# Designing a minibinder against prefoldin subunit 6

A leucine just before the turn of a β-hairpin marks this site on prefoldin subunit 6 from Saccharomycetales. The strand carrying it offers a backbone edge for pairing, and helices run alongside.

Target sequence: MSAAPNTATPEVNELIDLLSTLQAELGDLIRSRETLEVQLKENTIVKDEFDTLSEDAKVYKLTGPVLLPQSKAEAETNVNTRLDFIKKEIERVEKNIAAKQENIMENRNKLAAMSAPPQQAA

Starting binder, 67 residues: SPEERRIAKERFFLRILEKHAKARGIAIKILNAGGHFYVVVHPKDDREQRIVEEVFQSALDEYLRLQ

This is the structural model for those sequences.
């Protein structure tokens, strides 16, 4: 009679610890995506407002308690640059989420295989 | 963080600005692009433009008194 598999072996415990770490990292990535999505919405609203400004509109940029006149072109350029950055960051985070989910799935499958009773391997 | 402190101070100023604009009947629109604030106004003529400038100044004066 072989020794029954022990789910508390060093290899199993290391895998459980790895999975816990990977899941925490996935949660952090998801929170980062949520923050970036809010930023995307806020900046898109501002871009749409600037794109539809009437010719009589005057735009001021707040710097501390000082309001400085700003051309519509400068304001649009700054917002577009920020939008491009945010979109690229969302793409990066989405790729990292997908990769992390794959890594978690692979390690969950490994853990399940290590926990299978020996007679099932026949 | 210094950025979060800047944003908080600017939001406080904007609340003062809204009060002064309302008191003078000046419509303003505040836009927030990720912690970068813009104010948009539509003055009808030079007189209204001068009132806008007075609103900016009176809001600044109150802000400085409260620091």
């Amino acid at each position: 009679m072989s020794a029954a598999p022990n789910t508390a072996t060093p290899e199993v415990n290391e895998l459980i610890d790895l999975l816990s770490t990977l899941q925490a990292e996935l949660g952090d990535l998801i929170r980062s995506r949520e923050t970036l999505e809010v930023q995307l919405k806020e900046n898109t609203i501002v871009k749409d407002e600037f794109d539809t400004l009437s010719e009589d509109a005057k735009v001021y940029k707040l710097t501390g308690p000082v309001l400085l006149p700003q051309s519509k072109a400068e304001a649009e350029t700054n917002v577009n640059t920020r939008l491009d950055f945010i979109k690229k960051e969302i793409e990066r985070v989405e790729k990292n989420i997908a990769a992390k989910q794959e890594n978690i799935m692979e390690n969950r499958n490994k853990l399940a295989a290590m926990s299978a009773p020996p007679q099932q391997a026949a | 963080s210094p950025e979060e402190r800047r944003i908080a101070k600017e939001r406080f100023f904007l609340r003062i600005l809204e009060k002064h604009a309302k008191a003078r009947g000046i419509a303003i629109k505040i836009l927030n692009a990720g912690g970068h604030f813009y104010v948009v106004v539509h003055p009808k003529d030079d007189r209204e433009q001068r009132i806008v400038e007075e609103v900016f100044q009176s809001a600044l004066d109150e802000y400085l008194r409260l620091q």

That leucine is the target's L62. The binder's second strand pairs with it and its neighbours, making backbone hydrogen bonds from F37, V39 and V41 to target L62, Y60 and K58, respectively. Two binder helices cover target L62, P65 and L67, while the binder's first strand lies against target V46, E49 and F50.

All structures and binding changes described here are computed predictions, and none has been measured. Each step edits the running best, initially the starting binder, and is compared with it.

## Step 1: E10A + F13L

With E10A + F13L, the design is expected to bind about as well as the starting binder. Both positions lie in the binder's first helix. Alanine gives up glutamate's hydrogen bond to the backbone of target G64 and only grazes L62. Leucine keeps phenylalanine's contacts with target L62 and P65 but falls short of L67. This edge seems to tolerate trimming, and neither edit is kept.

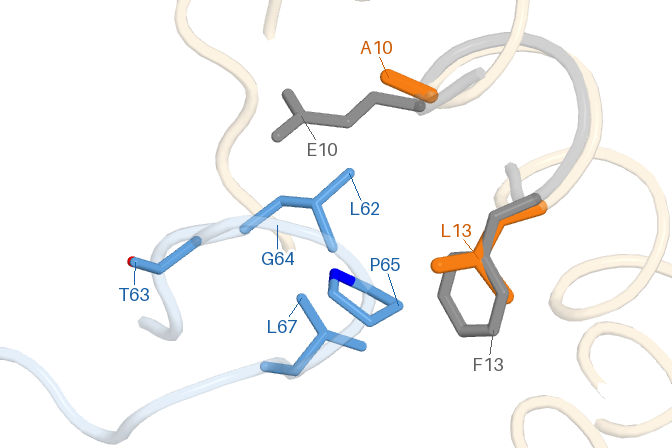
E10A + F13L beside target L62, G64, P65 and L67, with old side chains in gray, new ones in orange and target residues in blue. Each close-up shows one of several predicted models, with close polar atoms joined by dashes; some don't hold up in repeat predictions, and the text doesn't count them.

## Step 2: E10A + V41T

E10A + V41T leaves predicted binding essentially unchanged, so the starting binder stays. A10 again loses the hold on target G64. On the binder's pairing strand, the more polar threonine stops packing against target Y60 but retains the backbone bond to K58, which may matter more. Binder Q49 also comes to rest on target K58.

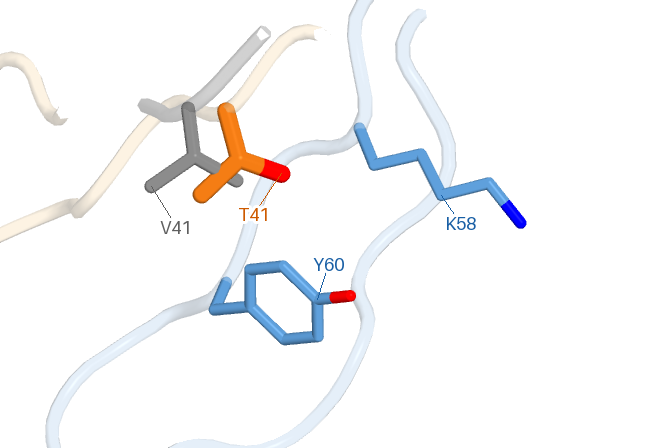
V41T with target K58 and Y60.

## Step 3: F56M

The F56M variant is expected to be neither a stronger nor a weaker binder, and is set aside. In the binder's second helix, flexible methionine covers target Y60 and L67 as phenylalanine did, suggesting that a ring is unnecessary. A new backbone hydrogen bond from binder G34 to target E42 brings no evident benefit.

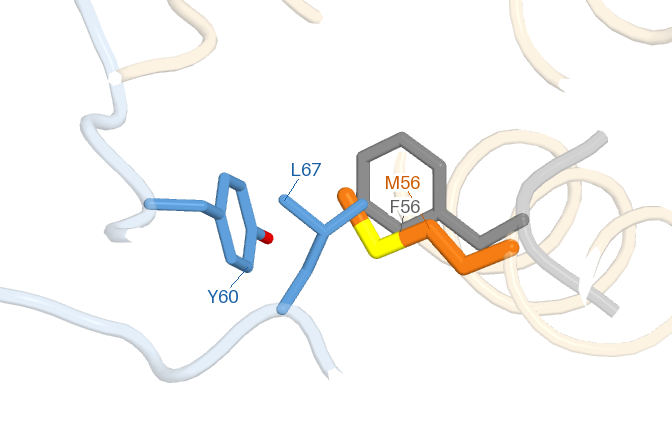
F56M with target Y60 and L67.

## Step 4: H42K

H42K makes no appreciable difference to predicted binding and is not kept. Histidine, in the loop after the binder's pairing strand, touches target D56 and A57. Lysine touches only A57 and forms no salt bridge with the aspartate, despite their opposite charges. Elsewhere, binder Q49 gains a hydrogen bond to target K58.

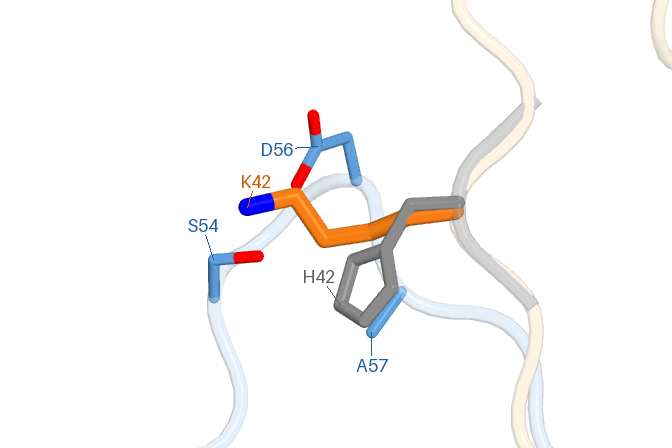
H42K near target S54, D56 and A57.

## Step 5: Y38L

For Y38L, expected binding is level with the running best, which stays in place. From the binder's pairing strand, tyrosine reaches into a pocket formed by target F50, V59 and K61. Leucine contacts all three, so an aliphatic side chain appears adequate. Binder H36 loses its contact with target R82 at no apparent cost.

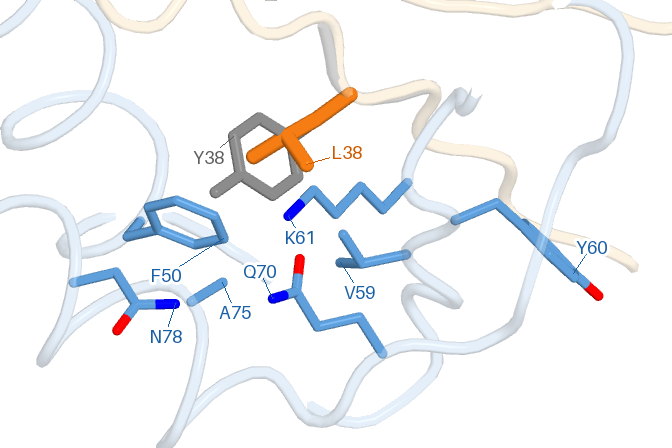
Y38L among target F50, V59 and K61.

## Step 6: Y38H

Y38H is expected to be a comparable binder and is not adopted. Histidine keeps tyrosine's contacts with target F50, V59 and K61 and adds a hydrogen bond to Q70, while binder H36 again leaves target R82. The new bond may only offset the cost of placing a polar ring against hydrophobic neighbours.

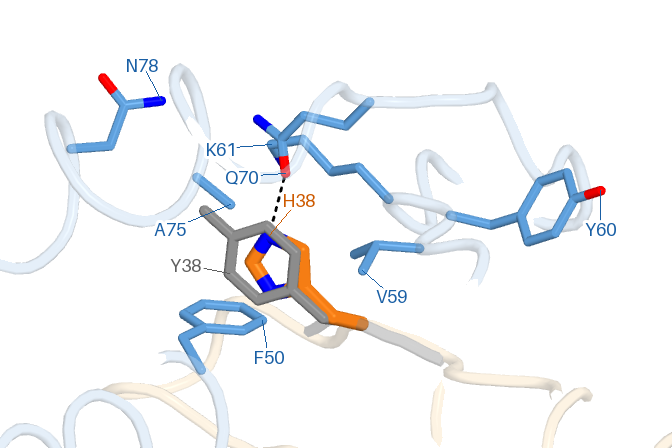
Y38H with target F50, V59, K61 and Q70.

## Step 7: E10N + L14I

Predicted binding holds steady with E10N + L14I, and both edits are dropped. Both new side chains in the binder's first helix still touch target L62, but the shorter asparagine misses G64 and its backbone. Binder Q49 picks up a hydrogen bond to target K58. Covering L62 apparently allows some freedom of shape.

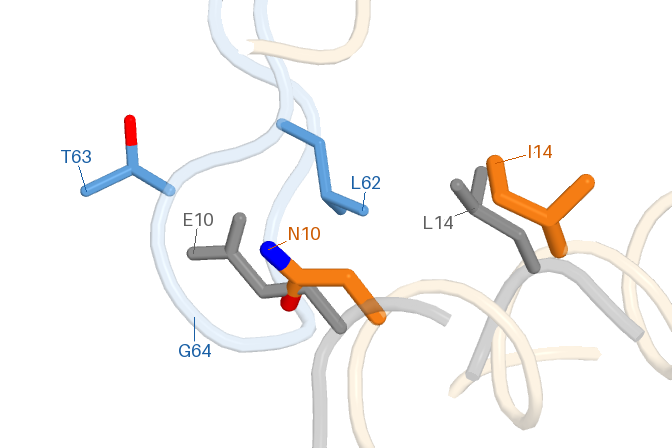
E10N + L14I beside target L62, T63 and G64.

## Step 8: G34S

G34S is expected to be a stronger binder and becomes the running best. Glycine, in the loop between the binder's strands, scarcely reaches target E42 and N43. Serine hydrogen-bonds to both and packs against Q39. Its small hydroxyl group probably suits this polar stretch of target helix, adding bonds without much bulk.

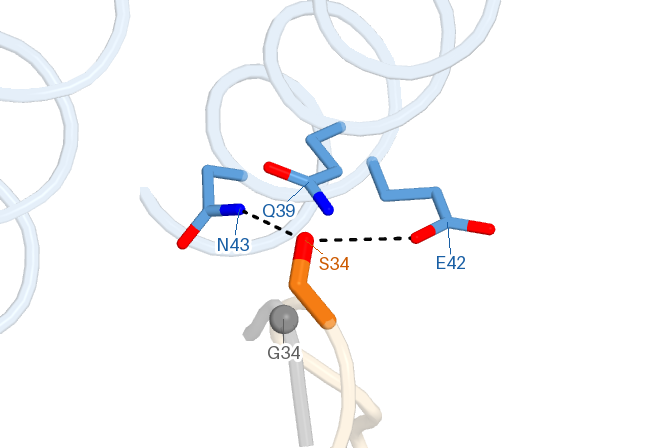
G34S facing target Q39, E42 and N43.

## Step 9: F56V

Adding F56V to the G34S design has little effect on expected binding, so it is not retained. Valine still touches target L67 but is too short for Y60. Binder V41 shifts from target Y60 to K58, and binder H42 leaves target D56. Hydrophobic cover of Y60 from these positions seems dispensable.

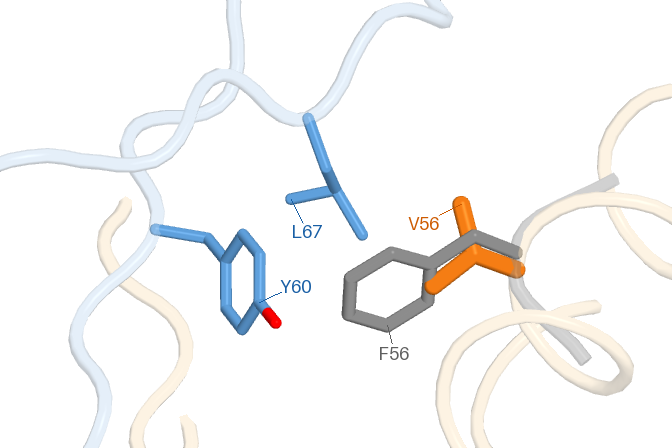
F56V with target Y60 and L67.

## Step 10: E10R + Q49R

The pair E10R + Q49R is expected to bind much like the running best and is not carried forward. Binder R10 lies against target L62 without glutamate's bond to G64. In the binder's second helix, R49 loses glutamine's hydrogen bond to target Y60 and finds no lasting partner. Neither original bond looks essential.

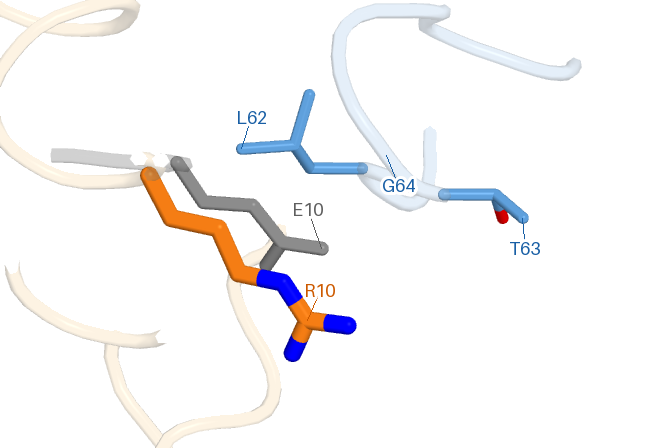
E10R near target L62, T63 and G64.

## Step 11: Y63I

Y63I yields a binder of similar predicted strength, leaving the running best as it is. Tyrosine, near the end of the binder's second helix, rests on target P65, whereas isoleucine only brushes it. Aromatic rings often stack well on proline, but this peripheral contact seems to contribute little.

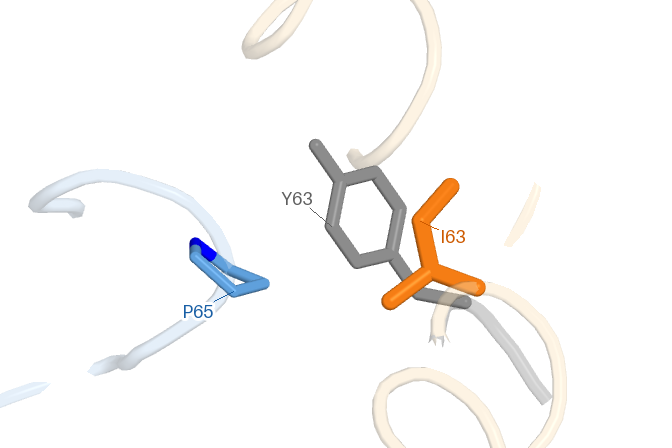
Y63I beside target P65.

## Step 12: V41I + F56M

No real change in binding is expected from V41I + F56M, and neither is kept. Binder I41 preserves the backbone bond to target K58 and the packing on Y60, while binder M56 covers target Y60 and L67. These hydrophobic swaps reproduce the existing contacts, which probably explains the tie.

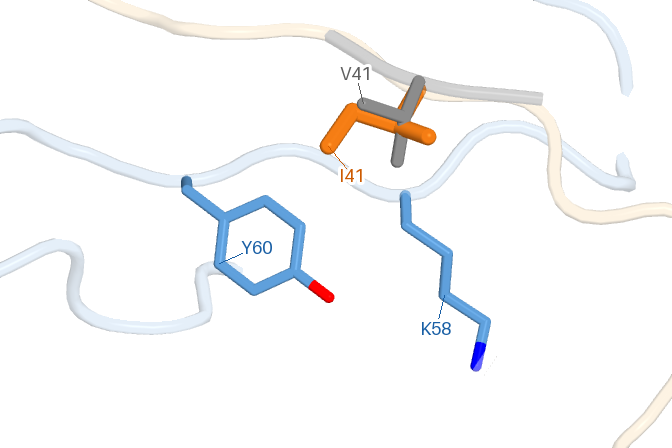
V41I with target K58 and Y60.

## Step 13: E10A

On its own, E10A is expected to be an equally good binder, and the running best stands. Alanine loses the contact and hydrogen bond with target G64, along with most of the packing on L62. With no second edit to compensate, this is the clearest sign that the binder's glutamate adds little.

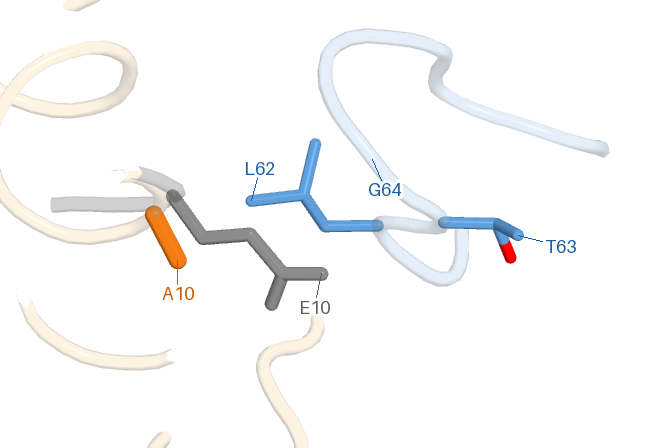
E10A beside target L62, T63 and G64.

## Step 14: N32I + H36N

N32I + H36N is expected to be a weaker binder and is discarded. On the binder's first strand, N32 lightly touches target E42 and V46, while isoleucine grazes only V46. On the second, N36 contacts target K61 in place of histidine's R82. Binder L31 also loses target V46, and S34 trades target Q39 for R82.

The edits flank the binder's loop and may disturb how it sits, though neither can be blamed alone. Losing the H36 contact is unlikely to be the whole explanation, since it was tolerated in steps 5 and 6.

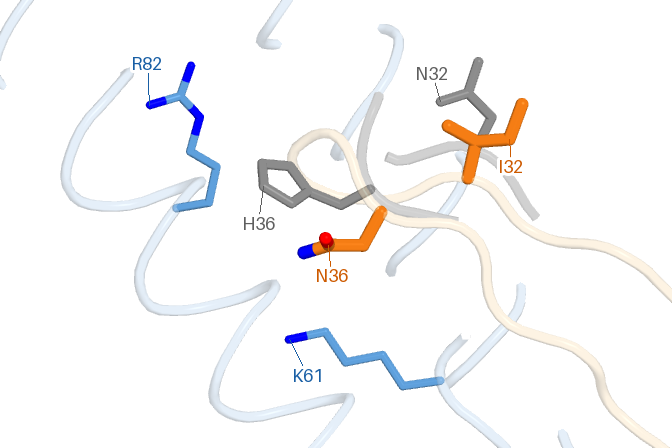
N32I + H36N with target K61 and R82.

## Step 15: Y38F + F56R

Y38F + F56R is expected to be a stronger binder, and both edits join G34S in the running best. In the G34S design, binder Y38 contacts target F50, V59, K61 and V79. Phenylalanine keeps these and adds A75 and N78, perhaps because the ring settles more snugly without its hydroxyl.

Binder R56 still lies on target Y60, but replaces packing against L67 with a hydrogen bond to its backbone. Arginine can do both jobs, having a long stem and a tip rich in hydrogen-bond donors. Binder E53 gains a hydrogen bond to target Y60, and V41 moves its packing from Y60 to K58. Neither edit is tested alone, so the predicted gain belongs to the pair.

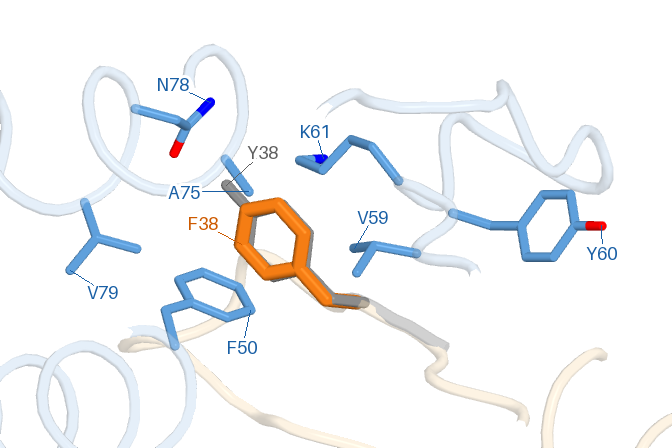
Y38F among target F50, V59, K61, A75, N78 and V79.

## Step 16: L14F + Y63F

With L14F + Y63F, expected binding stays about the same, and the edits are not taken up. The two phenylalanines touch target L62 and P65, respectively, as their predecessors did. Binder E10 loses target L62 and G64. Meanwhile, binder S34 and H36 gain hydrogen bonds to target E42 and R82, and binder R56 reaches target P69. These changes may roughly cancel.

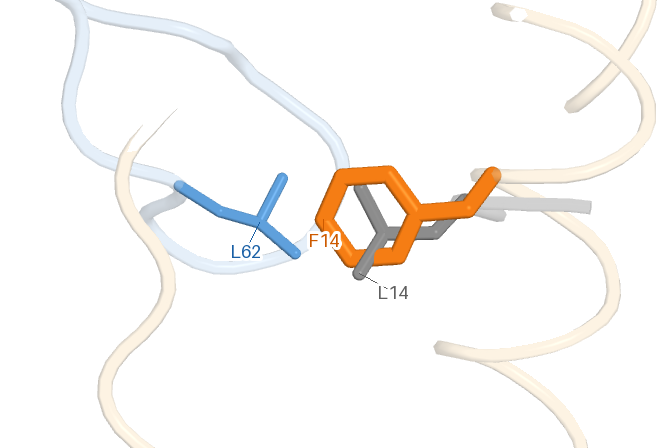
L14F against target L62.

## Step 17: L17I + A33E

L17I + A33E is expected to be a much weaker binder, so both edits are rejected. In the binder's first helix, I17 keeps leucine's contact with target L67, although neighbouring F13 loses it. On the first strand, A33 touches only target V46, while glutamate presses against N43, V46, V79 and R82 without forming a salt bridge. Binder S34 loses target Q39, and H36 loses R82.

A plausible cause is that a larger, charged side chain wedged beside two valines displaces the binder's loop. A contribution from L17I cannot be excluded.

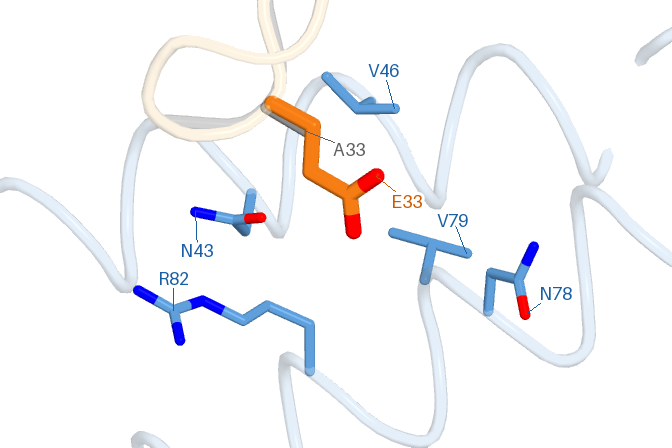
A33E among target N43, V46, V79 and R82.

## The resulting design

The overall best carries G34S + Y38F + F56R. It is expected to be a much stronger binder than the starting design, and its interface is predicted with confidence.

Final sequence: SPEERRIAKERFFLRILEKHAKARGIAIKILNASGHFFVVVHPKDDREQRIVEEVRQSALDEYLRLQ

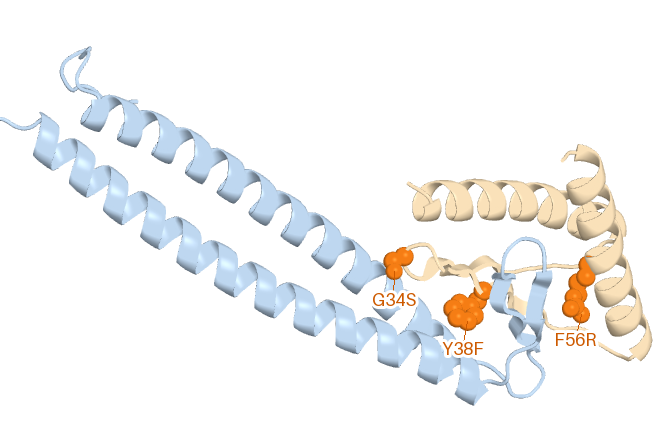
The final complex, with the target in pale blue, the binder in pale orange and side chains that differ from the start as orange spheres.

## What this target wants from a binder

The predictions favor a strand paired with target K58, Y60 and L62 through binder positions 41, 39 and 37. Hydrophobic binder residues surround it: F13, L14 and L17 cover target L62 and L67, and L31 lies on V46 and F50. Binder K29 adds a salt bridge to target E49. The pairing and the salt bridge persist throughout, so their individual worth is untested.

The predicted gains come from a small polar side chain, serine, at binder position 34 facing target Q39 and N43, and from F38 together with R56. The phenylalanine fills the pocket between the target's strand and helices, while the arginine lies on target Y60 and bonds to the L67 backbone. Binder positions 10, 14, 41, 42, 49 and 63 accept the substitutions tried with little predicted effect.

The predictions argue for caution around the binder's loop, since both pairs expected to weaken binding alter its flanks. They favor keeping position 33 small and uncharged and retaining N32 and H36, although these lessons come from paired edits. Avoid bulk or charge against target V46 and V79, where touching more residues need not mean a better fit.